The binder covers a patch on the Rep endonuclease domain of Para-Rep C2, from Milk vetch dwarf C2 alphasatellite, made of a helix, the loop that follows it and a neighboring strand. The binder is an antibody Fv with a heavy chain (HC) and a light chain (LC). All structures and binding effects described here are computed, and none is measured.

Target: MASKRWCFTLNYKTALERETFISLFSRDELNYFVCGDEIAPTTGQKHLQGYVSMKKLIRLGGLKKKFGSIAHWEIAKGDDFQNRDYCTKETLIAEIGAP

Starting design: VH: EVQLVESGGGLVQPGGSLRLSCAASGFILLVKQMNWVRQAPGKGLEWVGEINNFKKGGTTHYAESVKGRFTISRDDSKNSLYLQMNSLKTEDTAVYYCARGPPRSSEPIFPRDREGPWGQGTTVTVSS VL: DIVMTQTPLSLSVTPGQPASISCKSSQSLVDKFGDNLLNWVLQKPGQSPQRLIYEASKRYSGVPDRFSGSGSGTDFTLKISRVEAEDVGVYYCMQDYNGWTFGQGTKLEIK

Folding the sequences together gives this model.
Amino acid sequence: MASKRWCFTLNYKTALERETFISLFSRDELNYFVCGDEIAPTTGQKHLQGYVSMKKLIRLGGLKKKFGSIAHWEIAKGDDFQNRDYCTKETLIAEIGAP
Amino acid sequence: EVQLVESGGGLVQPGGSLRLSCAASGFILLVKQMNWVRQAPGKGLEWVGEINNFKKGGTTHYAESVKGRFTISRDDSKNSLYLQMNSLKTEDTAVYYCARGPPRSSEPIFPRDREGPWGQGTTVTVSS
Amino acid sequence: DIVMTQTPLSLSVTPGQPASISCKSSQSLVDKFGDNLLNWVLQKPGQSPQRLIYEASKRYSGVPDRFSGSGSGTDFTLKISRVEAEDVGVYYCMQDYNGWTFGQGTKLEIK
Repeated sequence: MASKRWCFTLNYKTALERETFISLFSRDELNYFVCGDEIAPTTGQKHLQGYVSMKKLIRLGGLKKKFGSIAHWEIAKGDDFQNRDYCTKETLIAEIGAP
Repeated sequence: EVQLVESGGGLVQPGGSLRLSCAASGFILLVKQMNWVRQAPGKGLEWVGEINNFKKGGTTHYAESVKGRFTISRDDSKNSLYLQMNSLKTEDTAVYYCARGPPRSSEPIFPRDREGPWGQGTTVTVSS
Repeated sequence: DIVMTQTPLSLSVTPGQPASISCKSSQSLVDKFGDNLLNWVLQKPGQSPQRLIYEASKRYSGVPDRFSGSGSGTDFTLKISRVEAEDVGVYYCMQDYNGWTFGQGTKLEIK
């Protein structure tokens, strides 16, 4: 239910959508953030694949309050390094901190 | 590549008004803090003001020398920044530049954030 | 208001020799994350400004590693390990802690 560490995906159409979402993250509330830009091979859908380590425990409702309801969130498994590898398998687009 | 192109400068009489434009490419202007900087003939660089990114509400701040006379705004659909200058004085004569705020380690850093161009500037001459 | 003071205001350097420019602020430029919000900018003759350094010591893309920034709090230094002819111009430090404030500039010449 609550976790400090979350993965997300976000389907987007425009660079404006993508970058406004990314810009919501800051070191005020998190220890680590990494995000990759990907294209789904079967549909061609552009999406973000990201990972965040929050300073405090947060529930899905809290994430939606801070970041809006446009992303799909799952509690992260693996460590910061494993999630960074997964999120950056195609392209690194943005990062705060280091694993 | 990141580019900034200023326009709208010209000759204007004291008390007049002028609107400068700054067209940005290679980045999304709305998500960045943006600044206007000027340089009077033979002088150093002088900050004019800023507009914060949308996350900080797009709030503006100005140098005391221009406060109340100049207004910074932007247009998301055109990826453009503006400087409305009213009640112009001869001491406002300068080349005007727009400039992106420096990268901050506390914010997401995009690869192109480390490209730091200034535009060519646009010249404003305030003279009778 | 934050006052930025550069020394020297003028510097004449033999090609290949090092150069050092000091910048002092009237108050600390350290933000709540421990980052120093101090920048270095170069304006070559007849050109627009170009960026060299942000957060006291971090180089912009394309800036040669002979340029290095250091310092913290109120005292900052820009060093050029080996000055080249293309380095001539006016160097400004600039704080971005609260609005922007530029130093007076340091004119670098080749002698």

Numbering runs sequentially along each chain, not by an antibody scheme. Binder residues are marked HC or LC, and unmarked residues belong to the target.

At the start, HC Ile28 and HC Val31 of CDR-H1 lie along the helix, as do HC Phe54 and HC Lys55 of CDR-H2. CDR-H3 sets HC Pro108 and HC Phe110 between helix and strand, while CDR-L1 meets the loop at Arg27 and Asp28. Each step is made from, and compared with, the best design so far.

When HC Phe54Tyr is modeled, the complex is destabilized. The phenylalanine rests on Thr20 and Leu24, whereas the tyrosine keeps only Thr20, so its more polar ring may suit the leucine less well. The backbone hydrogen bond from HC Ile109 to Glu95 also disappears.

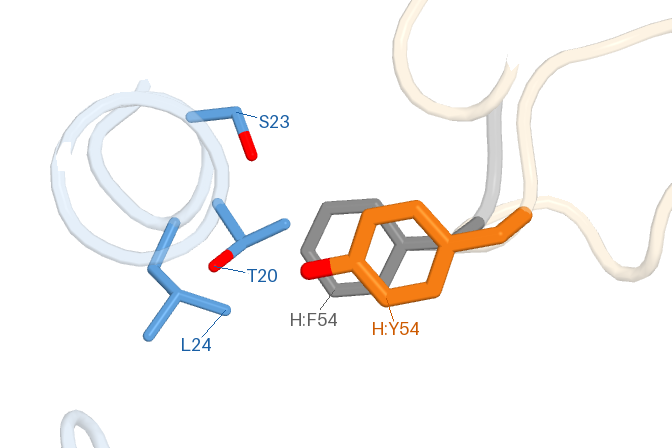
HC Phe54Tyr beside Thr20, Ser23 and Leu24, with the old side chain gray, the new one orange and target residues blue. Here and below, any dashes link polar atoms that lie close in one sampled model; only those that persist from model to model count as bonds in the text.

HC Phe54Thr is likely a setback. Threonine makes no lasting contact with the target, probably because it is too short to span Thr20 and Leu24 as the ring does. Next door, HC Lys55 gains contact with Thr20 but loses its hydrogen bond to the Ser23 backbone.

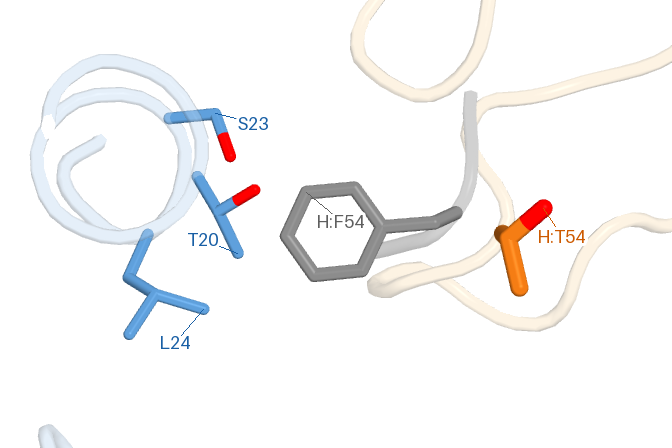
HC Phe54Thr with Thr20, Ser23 and Leu24.

In this binder, HC Pro108Val + HC Phe110Leu + LC Phe33Tyr reduces predicted binding. The valine trades Phe25 and Ile96 for the target's Phe33 and Ala94, and the leucine misses Ile93. The tyrosine adds a hydrogen bond to Asp28, apparently too little to offset the disturbed hydrophobic packing.

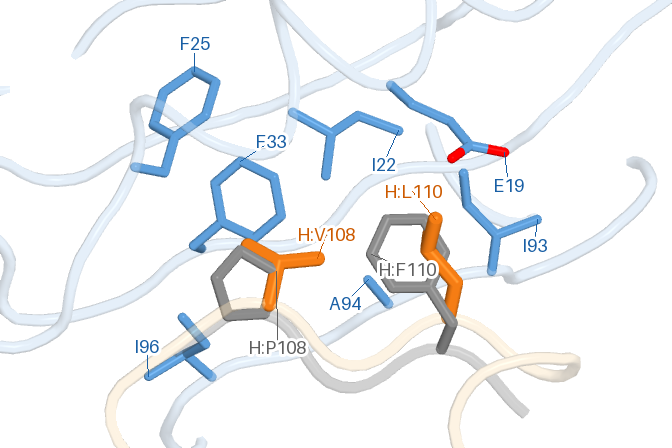
HC Pro108Val + HC Phe110Leu among Ile22, Phe25, Ile93 and Ile96.

Modeling HC Pro108Tyr + HC Ile109Trp + LC Phe33His leaves the complex greatly destabilized. The tryptophan gains packing against Leu92 and Glu95, but the tyrosine gives up Phe25, and the histidine leaves Arg27, holding only a hydrogen bond to Asp28. CDR-H1 also loses some of its hold on the helix. The blame cannot be assigned to one replacement.

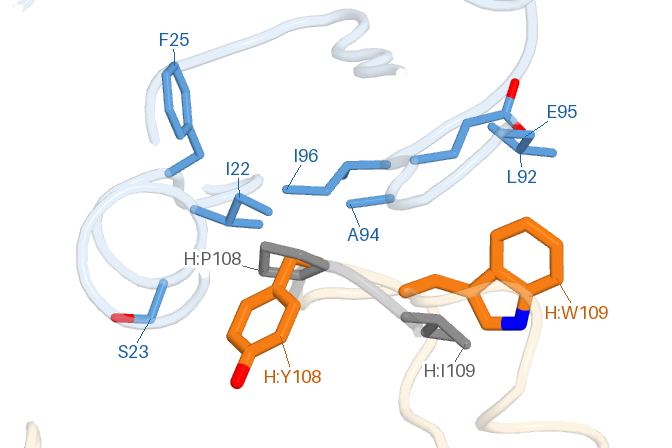
HC Pro108Tyr + HC Ile109Trp with Ile22, Phe25, Leu92 and Glu95.

HC Ser105Gln + HC Pro108Tyr + HC Phe110Leu is likely a major setback. The binder can no longer be placed reliably, so its new contacts are unknown. Changing both residues that lie against Ile22 may remove the loop's anchor.

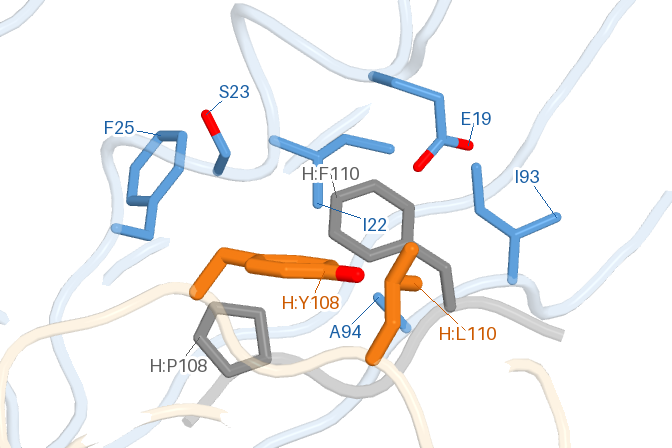
HC Pro108Tyr + HC Phe110Leu near Ile22, Phe25 and Ile93, with the old binder laid onto the new pose.

HC Leu30Tyr + HC Lys55Tyr + HC Ile109Tyr sharply reduces predicted binding. Beforehand, the leucine only grazes the helix, the lysine bonds to the backbone of Ser23 and Phe25, and the isoleucine pairs with Glu95. Afterward the binder's position is too uncertain to show which ring is poorly tolerated.

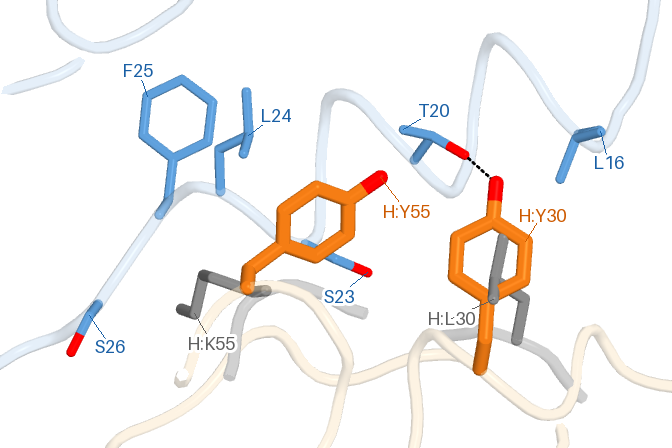
HC Lys55Tyr + HC Leu30Tyr with Leu16, Thr20, Ser23 and Leu24.

When HC Ser105Tyr is modeled, the complex is destabilized. The serine merely brushes Arg27 and Ile96, while the tyrosine lies against Arg27 and Gly97 and bonds to the Ala98 backbone. However, LC Phe33 loses its backbone hydrogen bond to Arg27 and HC Val31 leaves Ser23. Local gains may cost more elsewhere.

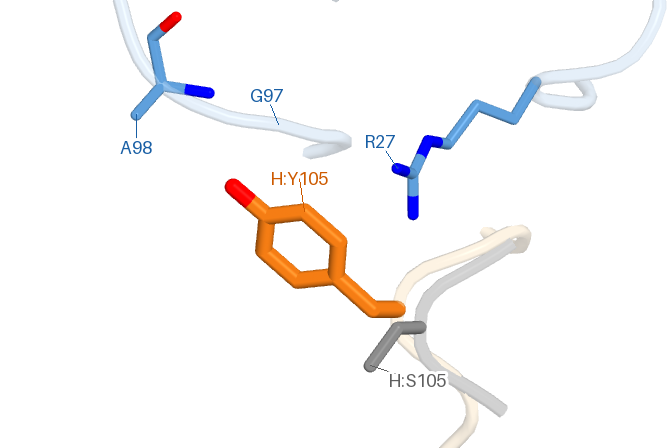
HC Ser105Tyr with Arg27, Gly97 and Ala98.

HC Ser105Arg is likely a setback. It puts a positive charge close to Arg27, where repulsion is a plausible penalty. The backbone bonds from HC Ile109 to Glu95 and from LC Phe33 to Arg27 are lost too.

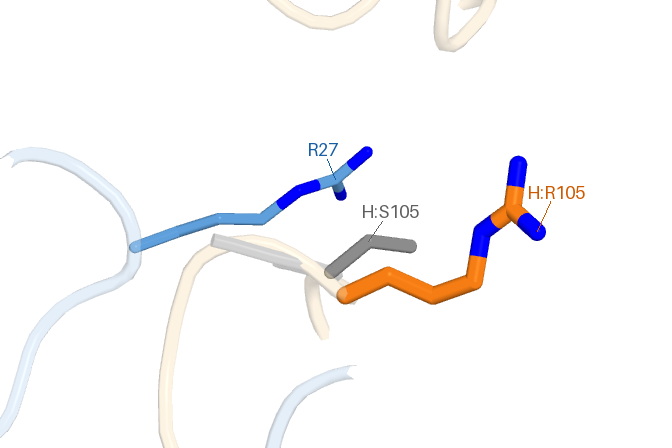
HC Ser105Arg beside Arg27.

In this binder, HC Val31Ile + HC Phe54Tyr + LC Phe33His reduces predicted binding. The isoleucine touches the same residues as the valine. The tyrosine exchanges Leu24 for hydrogen bonds to Ser23 and the Thr20 backbone, and the histidine swaps a backbone bond to Arg27 for a bond to Asp28. Surface hydrogen bonds compete with water and may not repay those losses.

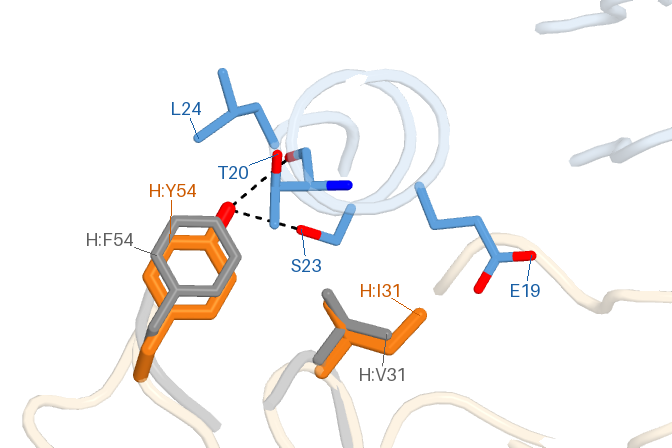
HC Val31Ile + HC Phe54Tyr with Glu19, Thr20, Ser23 and Leu24.

When HC Phe54Tyr + HC Arg112Tyr + LC Gly99Leu is modeled, the complex is stabilized, and this replaces the starting design as the best design so far. HC Tyr112 donates a hydrogen bond to Glu19, where the arginine has no stable contact. HC Tyr54 again trades Leu24 for bonds to Thr20 and Ser23, and LC position 99 makes no steady contact before or after. Since HC Phe54Tyr alone is unfavorable, the Glu19 bond is a tempting explanation, but this step does not isolate it.

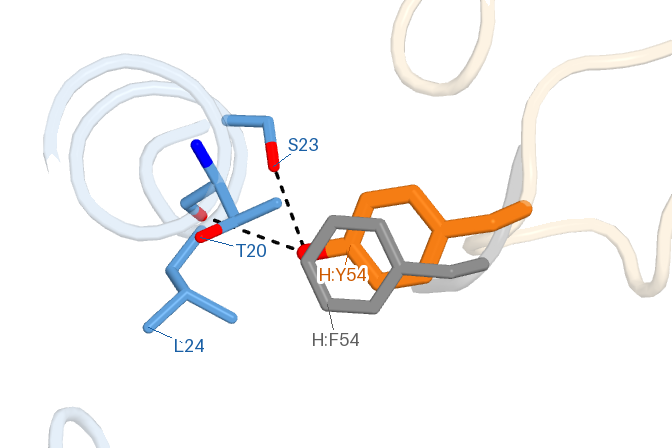
HC Phe54Tyr with Thr20, Ser23 and Leu24.

HC Glu107Phe is likely a slight improvement, and it is carried forward. The glutamate hardly reaches Glu95 and Ile96, whereas the phenylalanine settles against Ser26. Removing a negative charge near Glu95 may also help, although HC Val31 and HC Lys55 lose packing against Ser23.

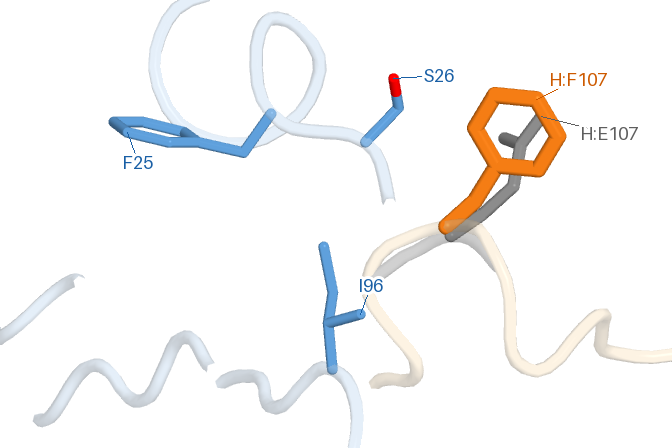
HC Glu107Phe with Phe25, Ser26 and Ile96.

HC Ser105Ile does not appreciably alter predicted binding, so the serine stays. This previously marginal position gains a backbone-to-backbone hydrogen bond with Gly97, but the salt bridge from LC Asp35 to Arg27 breaks, as does the bond from HC Ile28 to Glu19. Gains and losses seem to cancel.

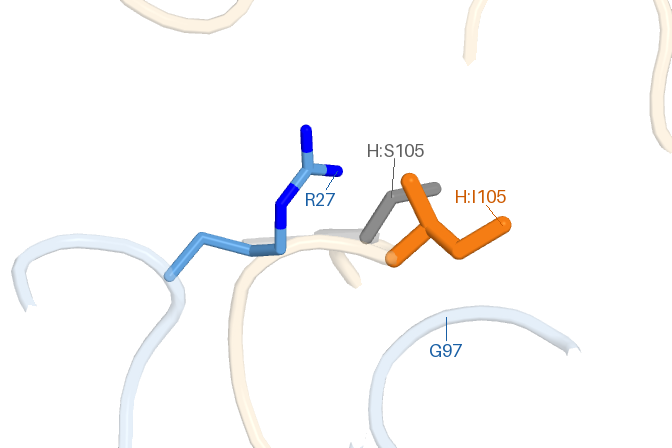
HC Ser105Ile with Arg27 and Gly97.

With HC Lys55Tyr, the modeled complex is destabilized. Lysine's flexible side chain can offer a hydrogen bond to the Ser23 backbone near the end of the helix. The tyrosine instead leans on Thr20, apparently displacing HC Tyr54, which loses both its packing and its hydrogen bond there.

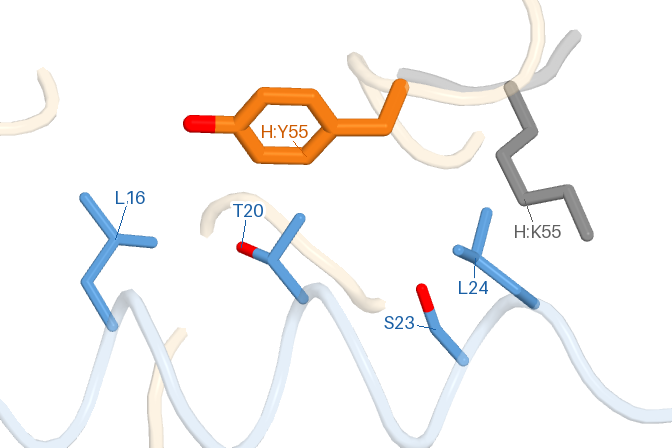
HC Lys55Tyr with Leu16, Thr20, Ser23 and Leu24.

HC Pro111Val is likely an improvement, and it joins the best design so far. The proline touches only Ile93. Valine keeps that contact, adds Leu92 and forms a backbone-to-backbone hydrogen bond with Ile93. Unlike proline, valine has a backbone NH to donate and favors an extended shape, which probably lets CDR-H3 pair further along the target strand.

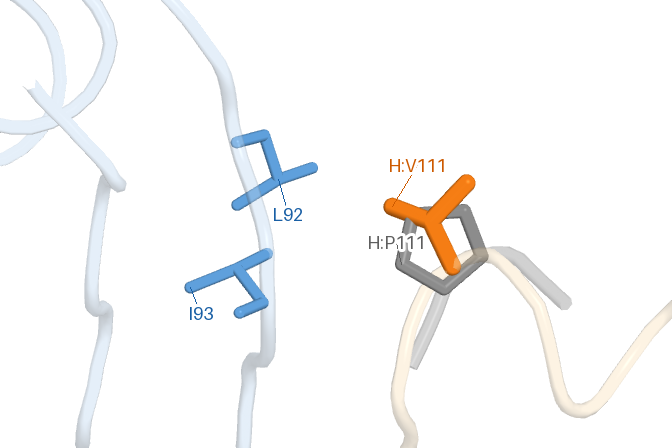
HC Pro111Val with Leu92 and Ile93.

In this binder, HC Ile28Trp + HC Phe110Tyr + HC Tyr112Arg reduces predicted binding. The tryptophan keeps Ala15 but loses Leu16 and Glu19, and the restored arginine lets go of Glu19. HC Tyr110 preserves the ring's packing and adds its own bond to Glu19, which seems insufficient to make up for the looser fit along the helix.

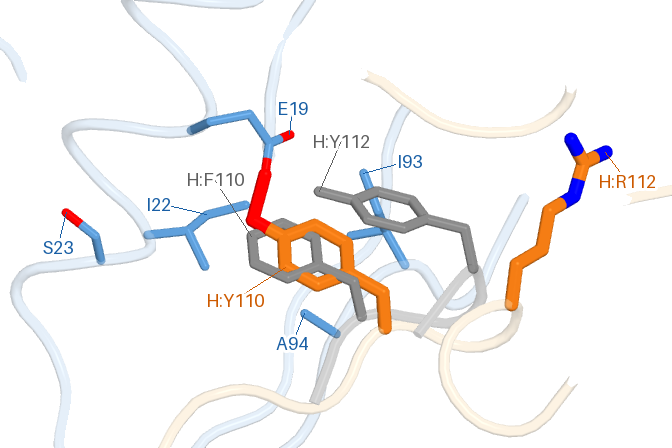
HC Phe110Tyr + HC Tyr112Arg with Glu19, Ile22, Ile93 and Ala94.

When HC Phe110Leu is modeled alone, the complex is greatly destabilized. Phenylalanine spans Glu19, Ile22, Ile93 and Ala94, while leucine retains only Ile93. The backbone bonds of HC Ile109 and HC Val111 to the strand vanish as well, suggesting that the broad ring both fills the groove and holds its neighbors in register.

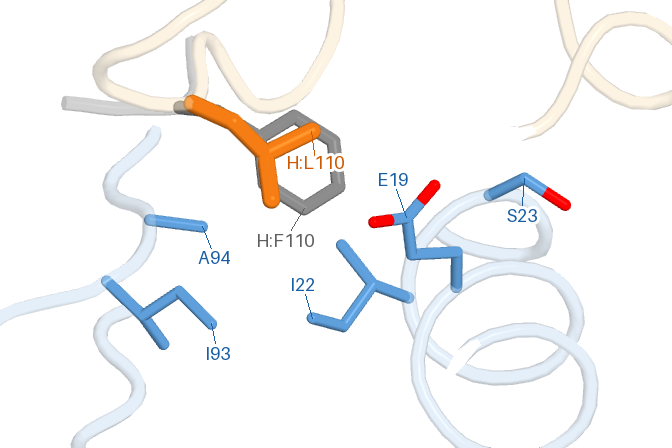
HC Phe110Leu with Glu19, Ile22, Ile93 and Ala94.

HC Ser106Gly + HC Phe110Leu + LC Phe33His is likely a major setback. Glycine keeps the backbone bond with Arg27, histidine trades packing against Asp28 for hydrogen bonds to the loop, and leucine here loses only Ala94. Some helix contacts fade elsewhere. These shifts do not fully explain so large a drop, but the leucine is already costly by itself.

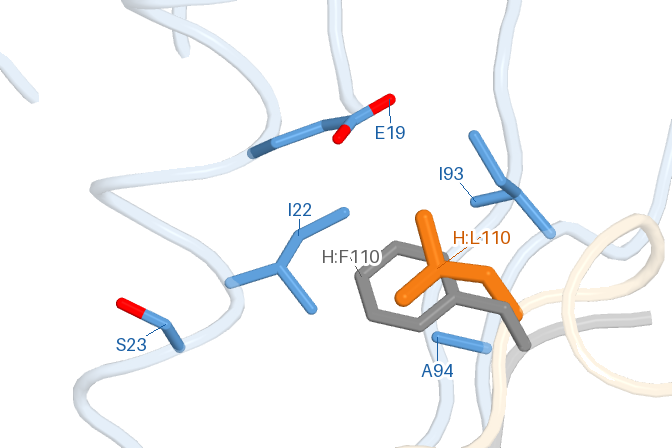
HC Phe110Leu amid Glu19, Ile22, Ser23, Ile93 and Ala94.

HC Ser105Trp + HC Pro108Tyr + LC Asp35Tyr sharply reduces predicted binding. The step removes the proline that fits against Ile22, Phe25 and Ile96, along with the charge that pairs with Arg27. No dependable arrangement of the complex emerges, so crowding by the new rings is only a guess.

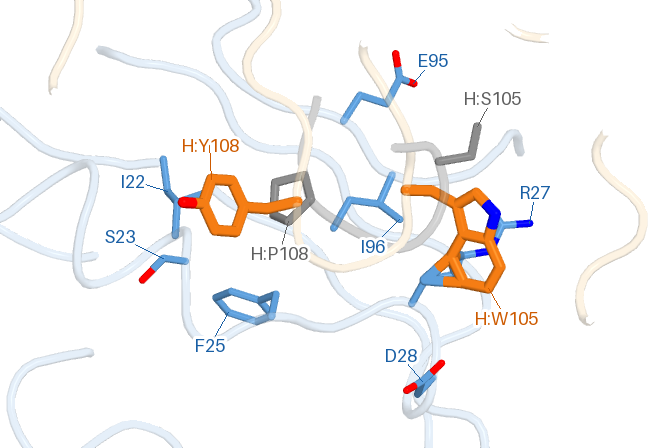
HC Pro108Tyr + HC Ser105Trp with Ile22, Phe25, Arg27 and Ile96.

When HC Ser106Trp is modeled, the complex is destabilized. The backbone bond with Arg27 survives, and HC Pro108 even gains contact with the target's Phe33. The large ring finds no partner of its own, but the contacts do not explain the decline.

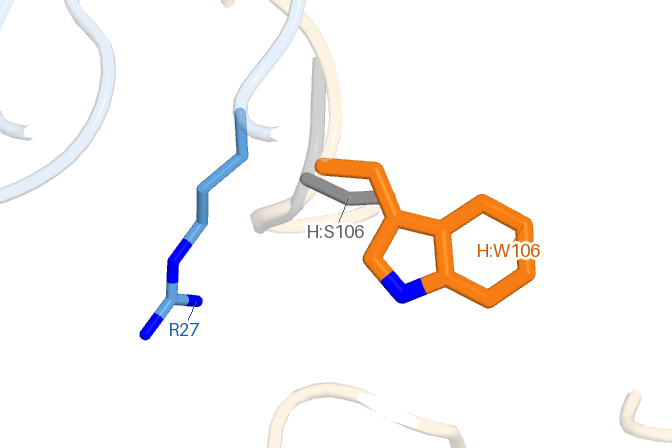
HC Ser106Trp beside Arg27.

The best design overall carries HC Phe54Tyr + HC Glu107Phe + HC Pro111Val + HC Arg112Tyr + LC Gly99Leu. It is predicted to bind far better than the starting design, and its interface is modeled with confidence.

Final design: VH: EVQLVESGGGLVQPGGSLRLSCAASGFILLVKQMNWVRQAPGKGLEWVGEINNYKKGGTTHYAESVKGRFTISRDDSKNSLYLQMNSLKTEDTAVYYCARGPPRSSFPIFVYDREGPWGQGTTVTVSS VL: DIVMTQTPLSLSVTPGQPASISCKSSQSLVDKFGDNLLNWVLQKPGQSPQRLIYEASKRYSGVPDRFSGSGSGTDFTLKISRVEAEDVGVYYCMQDYNLWTFGQGTKLEIK

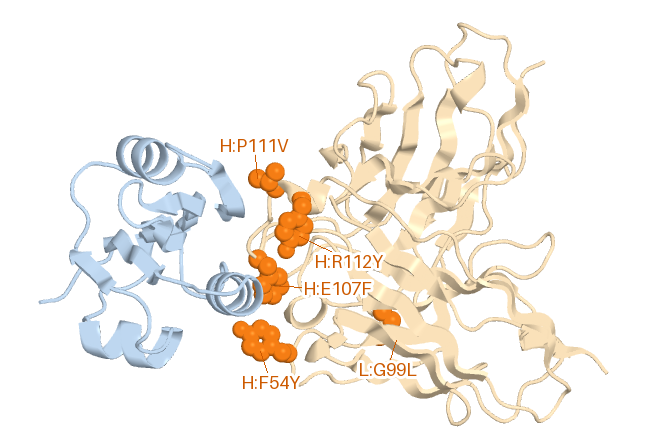
The whole final complex, with the target pale blue, the binder pale orange and side chains that differ from the start as orange spheres.

The predictions favor a binder whose CDR-H3 fills the groove between helix and strand while pairing with the strand's backbone. The clearest preferences are an aromatic ring at HC 110 and valine, with its free backbone NH, at HC 111, beside the bond from HC Ile109 to Glu95. Compact proline appears to suit HC 108, although it is only ever replaced alongside other residues. Phenylalanine at HC 107 adds a little.

Along the helix, the favored design has aliphatic side chains at HC 28 and HC 31, a ring at HC 54, lysine at HC 55 to reach the backbone, and tyrosine at HC 112 to meet Glu19. At the loop it matches charges, LC Lys32 with Asp28 and LC Asp35 with Arg27, with LC Phe33 lying against both target residues.

The predictions disfavor shrinking the rings at HC 54 and HC 110, placing a positive charge beside Arg27, and putting bulky aromatics at HC 55, HC 105 or HC 106. Serine serves well at the latter two, and a new contact is worth having only if it outweighs what it disturbs.